Mutating a minibinder against a Tasmanian devil galectin

The target was a galectin, or one domain of it, from Sarcophilus harrisii. Its site lay mainly along β-strands near the C-terminus, which paired with strands 3 and 4 of a 74-residue minibinder.

Target sequence: MMPGMTLKLKGKITDDSDGFVINLGHSPKDIVLHFNPRFEEDVIVCNSQVCGKWQKEYRDDHLCFEPGDEIKLLVTFDEDEFQVKLPDGYQVTFPNRESCCHISYCCVKGGFSLTAFKLE

Starting binder: GEFTLQVGDIVIRPRYTERSIEMEFRDTSPRRRKGQTFEMNLPRIEDENGRRFLVIRFRLNDREWQTKRLPLPQ

Predicted complex (target, then binder):
């Protein structure tokens, strides 16, 4: 995935979900965008991981979906930032801390059942 | 081309066009599963001796990584 491309993820948030994770980066230990909606805290947490070490958290209080919902997320990025478009059209913005120009790895875990993936 | 991949109880249907790579996922488990971890390398096109392949590398939970090379038309 290169700058200017769009990653679309569709899935169902499980009814008992405490939250879920979408990781984008280069490997399990090298994550440029960690996207973690947390339903108990009513927050979206974003971070990056460098050589297995978590960096400084960013928190966005705009959580517009809940357990049981089927949602679509759109991810884009440039040299400066990532943007995650939420179901209501709000965009979560997170810095591209390493000026990453290539994403090769994706992980989806927690209470989110991935149903569709599109890269364009 | 239409392809179907089976990864445990997950069925994956990858599709390639000139503009996009798509994958559909369906869980065929007879019992609902809590908390699965799906990992992949983002799909890519590889060229081998003038033939193109859609390469998908993935795993579910702690299972072994799988690599599938799907021949593209042309």
């Amino acid at each position: 995935m290169m700058p200017g491309m769009t990653l679309k993820l569709k899935g169902k948030i499980t009814d008992d979900s405490d939250g879920f994770v979408i990781n984008l980066g280069h490997s399990p230990k090298d994550i440029v965008l960690h996207f973690n909606p947390r339903f108990e805290e009513d927050v979206i947490v974003c971070n990056s991981q460098v050589c297995g070490k978590w960096q400084k958290e960013y928190r966005d209080d705009h959580l517009c979906f809940e357990p049981g919902d089927e949602i679509k997320l759109l991810v884009t990025f440039d040299e400066d930032e990532f943007q995650v478009k939420l179901p209501d059209g709000y965009q979560v913005t997170f810095p591209n801390r390493e000026s990453c120009c290539h994403i090769s790895y994706c992980c989806v875990k927690g209470g989110f059942s991935l149903t569709a993936f599109k890269l364009e | 081309g239409e392809f179907t991949l089976q990864v445990g109880d997950i069925v994956i249907r990858p599709r390639y066009t000139e503009r996009s790579i798509e994958m559909e996922f369906r869980d065929t488990s007879p019992r609902r599963r809590k908390g699965q971890t799906f990992e992949m390398n983002l799909p890519r096109i590889e060229d081998e001796n003038g033939r193109r392949f859609l390469v998908i590398r993935f795993r579910l939970n702690d299972r072994e990584w799988q690599t599938k090379r799907l021949p593209l038309p042309q």

All structures and binding outcomes were computational estimates, and none was measured. Each candidate was made from, and compared with, the best design so far, called the incumbent. Mutations were carried forward only when a candidate became the incumbent.

1. S20->A/M23->P altered strand 3, where S20 lay against target K118 and E120, and M23 packed and backbone-paired with target F117. The candidate was flagged as probably far looser than the incumbent. Neither new residue kept a steady contact. Proline lacks a backbone NH and probably disrupted strand pairing, although its effect was not isolated.

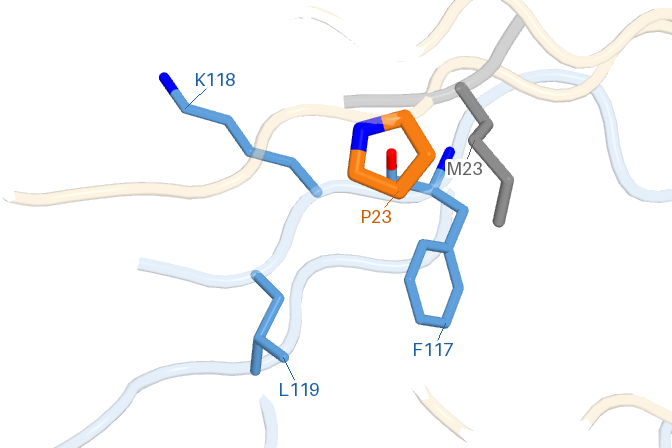
M23->P beside target F117, K118 and L119, with the old side chain gray, the new one orange and target residues blue. Only one of the repeated predictions is pictured each time, with dashes for its possible hydrogen bonds; the text follows the consensus of the predictions, so the two can differ.

2. F25->Q/E39->Q replaced a ring lying across target L114 through F117 and a glutamate touching target Y105 and C107. The predicted outcome was a large decline in binding. Q39 preserved the glutamate's contacts, whereas Q25 gained a hydrogen bond but lost target A116 and F117. Lost hydrophobic packing was the likelier cause.

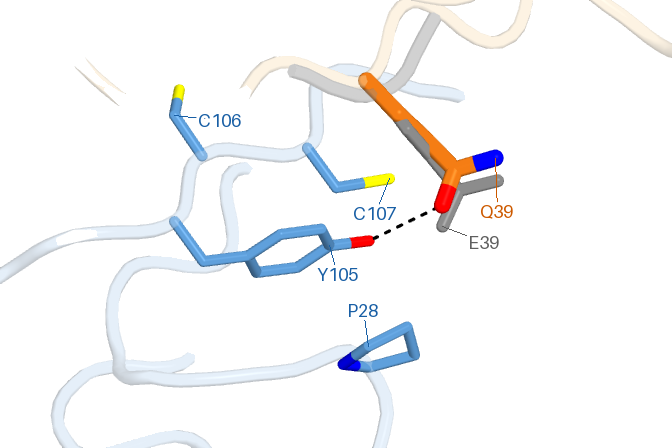
E39->Q beside target P28, Y105, C106 and C107.

3. E24->Y/F25->M changed the same ring and a glutamate that only grazed target T115 and A116. The pair was computed to be binding-neutral. Y24 met target A116, M25 retained target L114 and T115, and binder F38 reached target L114 and F117. These contacts may have compensated for the missing ring.

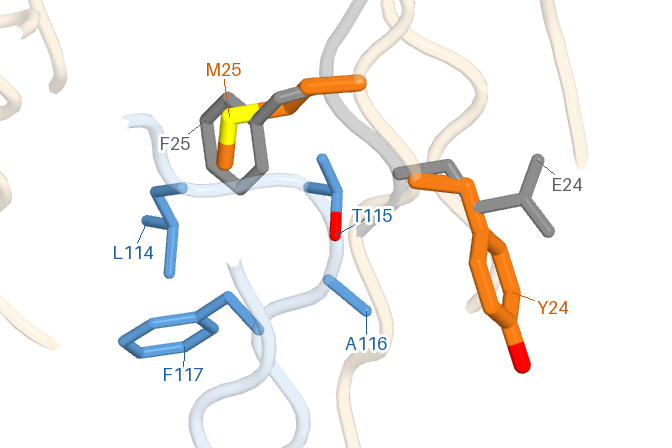
E24->Y/F25->M beside target L114 through F117.

4. E22->L/F25->Q removed a salt bridge to target K118 along with the ring spanning target L114 through F117. Predicted binding worsened sharply. L22 still touched target K118, but Q25 held only target T115. This second loss with glutamine suggested that position 25 needed a nonpolar side chain.

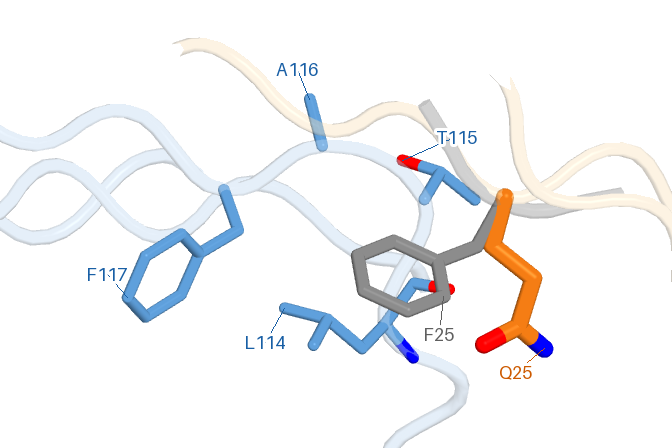
F25->Q beside target L114 through F117.

5. G35->S/M40->A changed a loop glycine near target G110 and a strand 4 methionine resting on target C106 and F117. Introducing them was predicted to raise binding, and this candidate became the incumbent. S35 and binder Q36 engaged target G110, A40 kept only its backbone bond, and binder F38 settled against target L114 and F117, although E22 lost its salt bridge. Alanine may have made room for F38, but serine could also have contributed.

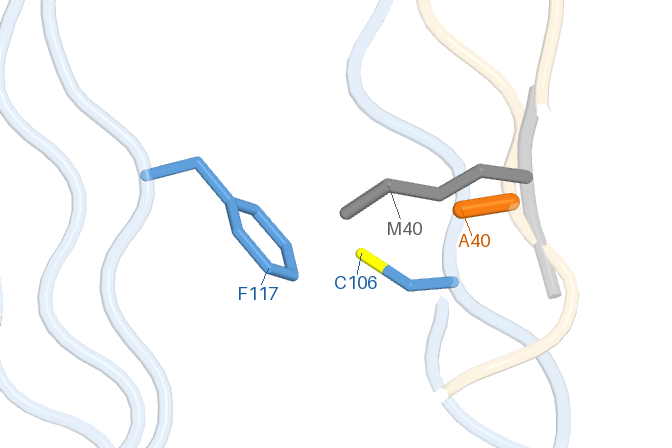
M40->A beside target C106 and F117.

6. K34->Q/A40->F replaced residues whose backbones bonded to target T14 and C106, respectively. The modelled outcome was a loss of binding. Q34 contacted target T14 and D16, and F40 covered target C106, L114 and F117. Binder F38 lost the latter two, and Q36 lost its bond to target G110, suggesting that the new ring displaced useful contacts.

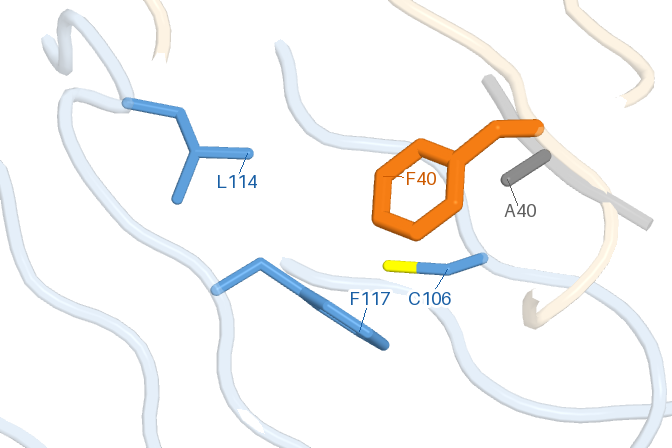
A40->F beside target C106, L114 and F117.

7. R19->S/E22->K changed a loop arginine skirting target L119 and E120 and the glutamate against target K118. The candidate was flagged as probably indistinguishable from the incumbent. S19 remained peripheral, and K22 still lay against target K118 despite their like charges. Charge apparently mattered little here.

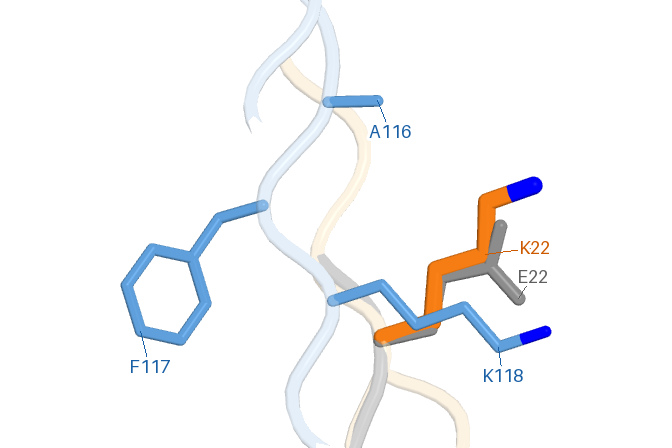
E22->K beside target A116, F117 and K118.

8. I21->L/K68->V changed a residue backbone-paired with target L119 and a strand 7 lysine with no stable target contact. The predicted outcome was an improvement, giving a new incumbent. L21 kept the pairing, V68 stayed off the interface, and binder F38 gained packing against target V108. The contacts did not reveal which mutation helped, or how.

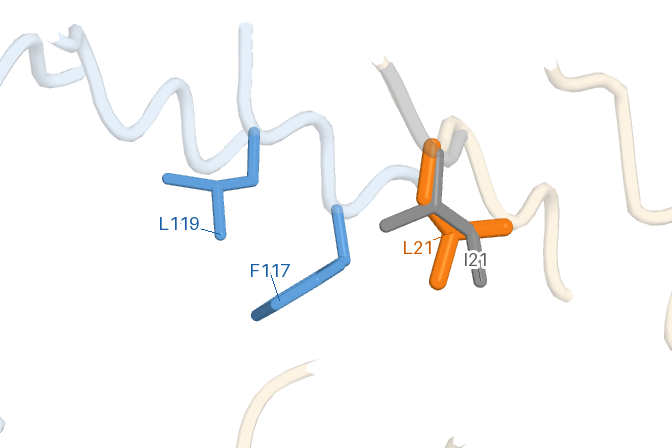
I21->L beside target F117 and L119.

9. V11->I/E24->L altered a strand 2 valine outside the interface and the glutamate grazing target T115 and A116. The pair was modelled as binding-neutral. I11 made no steady contact, while L24 rested on target A116. As with tyrosine earlier, extra packing from position 24 seemed to add little.

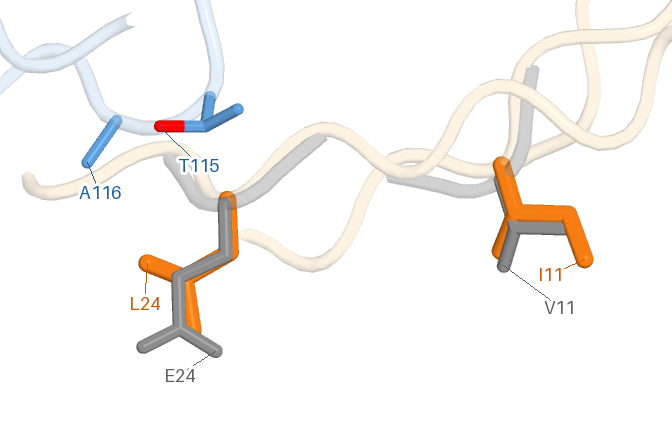
V11->I/E24->L, shown with target T115 and A116.

10. E22->T/L42->F changed the neighbor of target K118 and a loop leucine touching target I103 through C106 and F117. Predicted binding held. T22 kept its contact, and F42 additionally reached target M1, L7, L24 and L119, while binder F38 lost its packing on target V108. This hydrophobic patch apparently accepted a larger residue without net benefit.

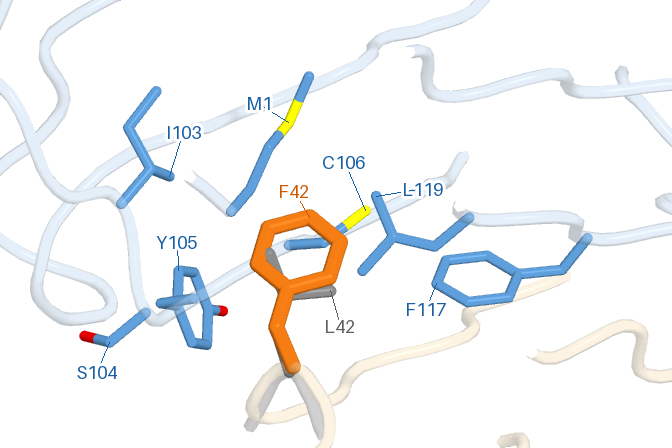
L42->F among target M1, I103 through C106, F117 and L119.

11. E24->A/A40->K replaced the glutamate near target T115 and A116 and the alanine paired with target C106. Introducing them was predicted to lower binding greatly. The complex could not be modelled with confidence, so its contacts were unknown. A long, charged side chain facing nonpolar target C106 and F117 was a plausible cause.

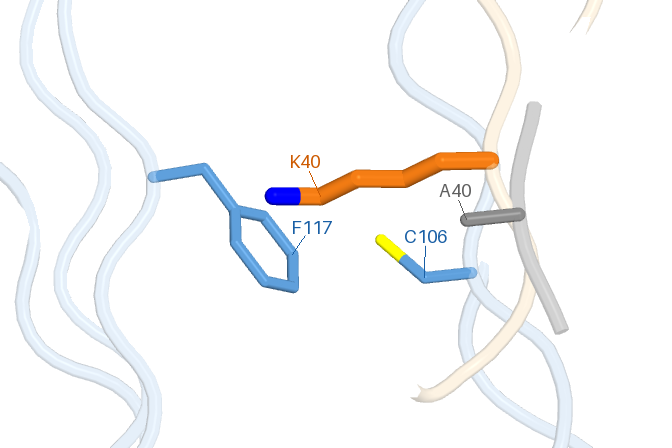
A40->K beside target C106 and F117, with the variant laid onto the earlier design's pose.

12. K34->S/F38->V changed a loop lysine in marginal contact and the ring against target V108, L114 and F117. The computed outcome was a loss of binding. S34 only brushed target S113. V38 kept its backbone bond but packed against target L114 alone, and binder F25 lost target A116 and F117. Valine was probably too short to fill the space.

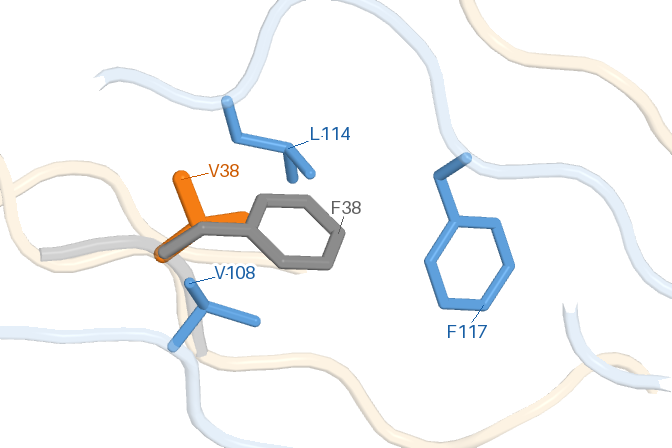
F38->V beside target V108, L114 and F117.

13. L21->V/F25->V shortened the residue paired with target L119 and the one covering target L114 through F117. The candidate was flagged as probably far looser than the incumbent. Both backbone bonds survived, but V25 touched only target T115, and binder F38 lost packing on target V108 and F117. Strand pairing seemed insufficient without hydrophobic bulk.

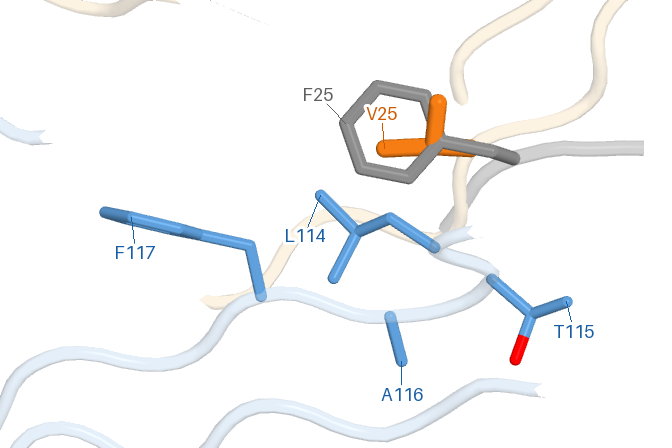
F25->V beside target L114 through F117.

14. F25->W/K34->Q enlarged that same ring and replaced the lysine lying loosely near target T14 and G110. The predicted outcome was a decline. W25 kept the ring's contacts and added a hydrogen bond to target L114, while Q34 made no lasting contact. Binder R32 and Q36 lost bonds to target D15 and G110, respectively, so either mutation may have unsettled their loop.

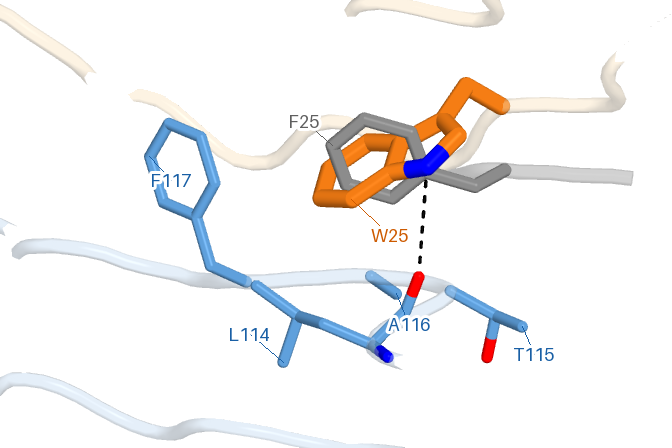
F25->W beside target L114 through F117.

15. L21->T/E22->Y changed the partners of target L119 and K118. The pair was a predicted loss for binding. T21 kept its backbone bond and Y22 added target A116, but binder S20 and L42 lost target E120 and Y105, respectively. Since position 22 had tolerated other changes, polar threonine at 21 was a suspect, though unproven.

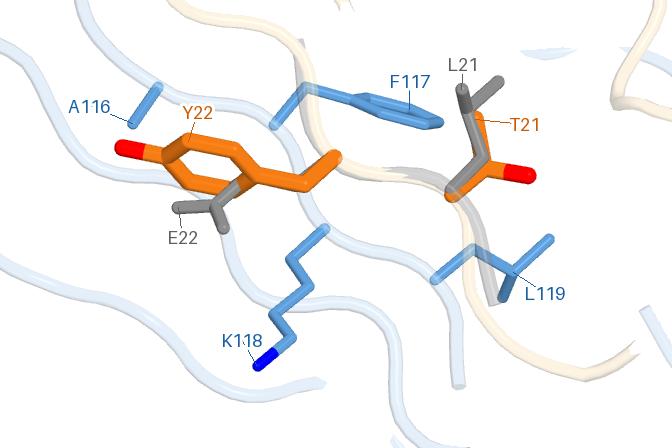
L21->T/E22->Y beside target A116 through L119.

16. P14->F/Q36->L replaced a strand 2 proline outside the interface and a loop glutamine hydrogen-bonded to target G110 and S113. Predicted binding improved, and the candidate became the incumbent. L36 backbone-paired with target F112 and packed against target L114, while binder M23 gained packing on target F117 and F25 lost it. Leucine may have extended the hydrophobic interface. F14 made no steady contact, but removing proline could have stabilized its strand.

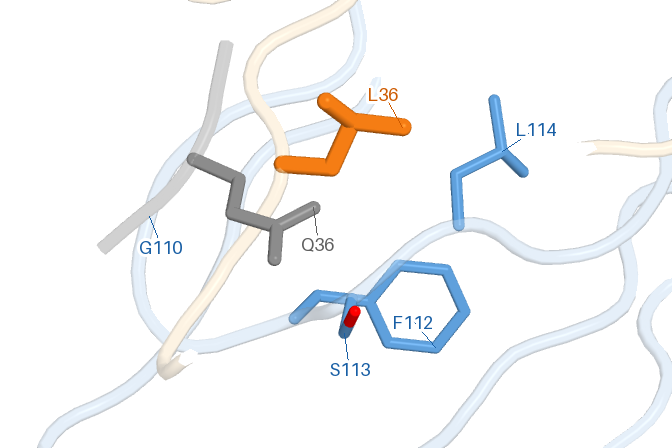
Q36->L beside target G110, F112, S113 and L114.

17. L21->I/S35->G restored two starting residues, where L21 paired with target L119 and S35 now only grazed target T14, G110, F112 and S113. The computed outcome was no real change in binding. Both positions kept those contacts, hinting that their partner mutations, K68->V and M40->A, had mattered more in the earlier gains.

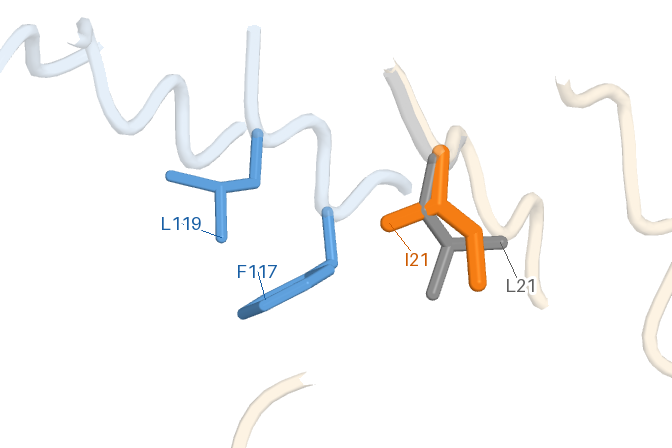
L21->I beside target F117 and L119.

The best design was candidate 16, which carried P14->F/I21->L/G35->S/Q36->L/M40->A/K68->V and was predicted to bind far better than the starting binder.

Final binder: GEFTLQVGDIVIRFRYTERSLEMEFRDTSPRRRKSLTFEANLPRIEDENGRRFLVIRFRLNDREWQTVRLPLPQ

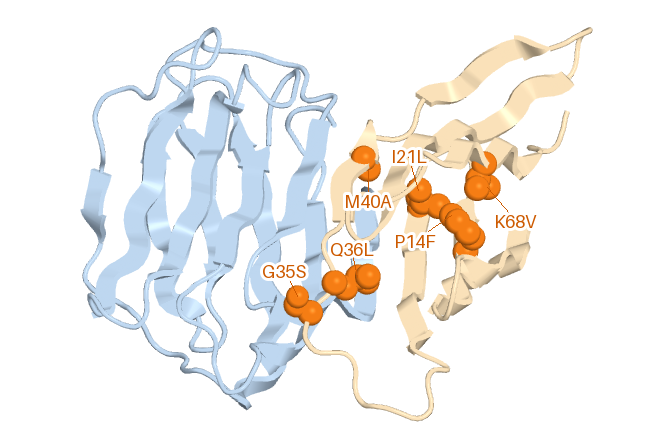
The final complex, with the target pale blue, the binder pale orange and side chains differing from the start as orange spheres.

The predictions favored a binder whose backbone paired with the target along two stretches: positions 21, 23 and 25 with target L119, F117 and T115, and positions 36, 38, 40 and 42 with target F112, V108, C106 and S104. They also favored hydrophobic cover over target L114 and F117, with phenylalanine at 25 and 38, leucine at 36, and a small alanine at 40. Methionine could serve at 25 alongside Y24, leucine or isoleucine at 21, and leucine or phenylalanine at 42, while positions 22 and 24 accepted several chemistries.

They disfavored candidates with proline at 23, glutamine, valine or tryptophan at 25, valine at 38, valine or threonine at 21, or a bulky or charged residue at 40. Because mutations always came in pairs, these individual preferences remained inferences.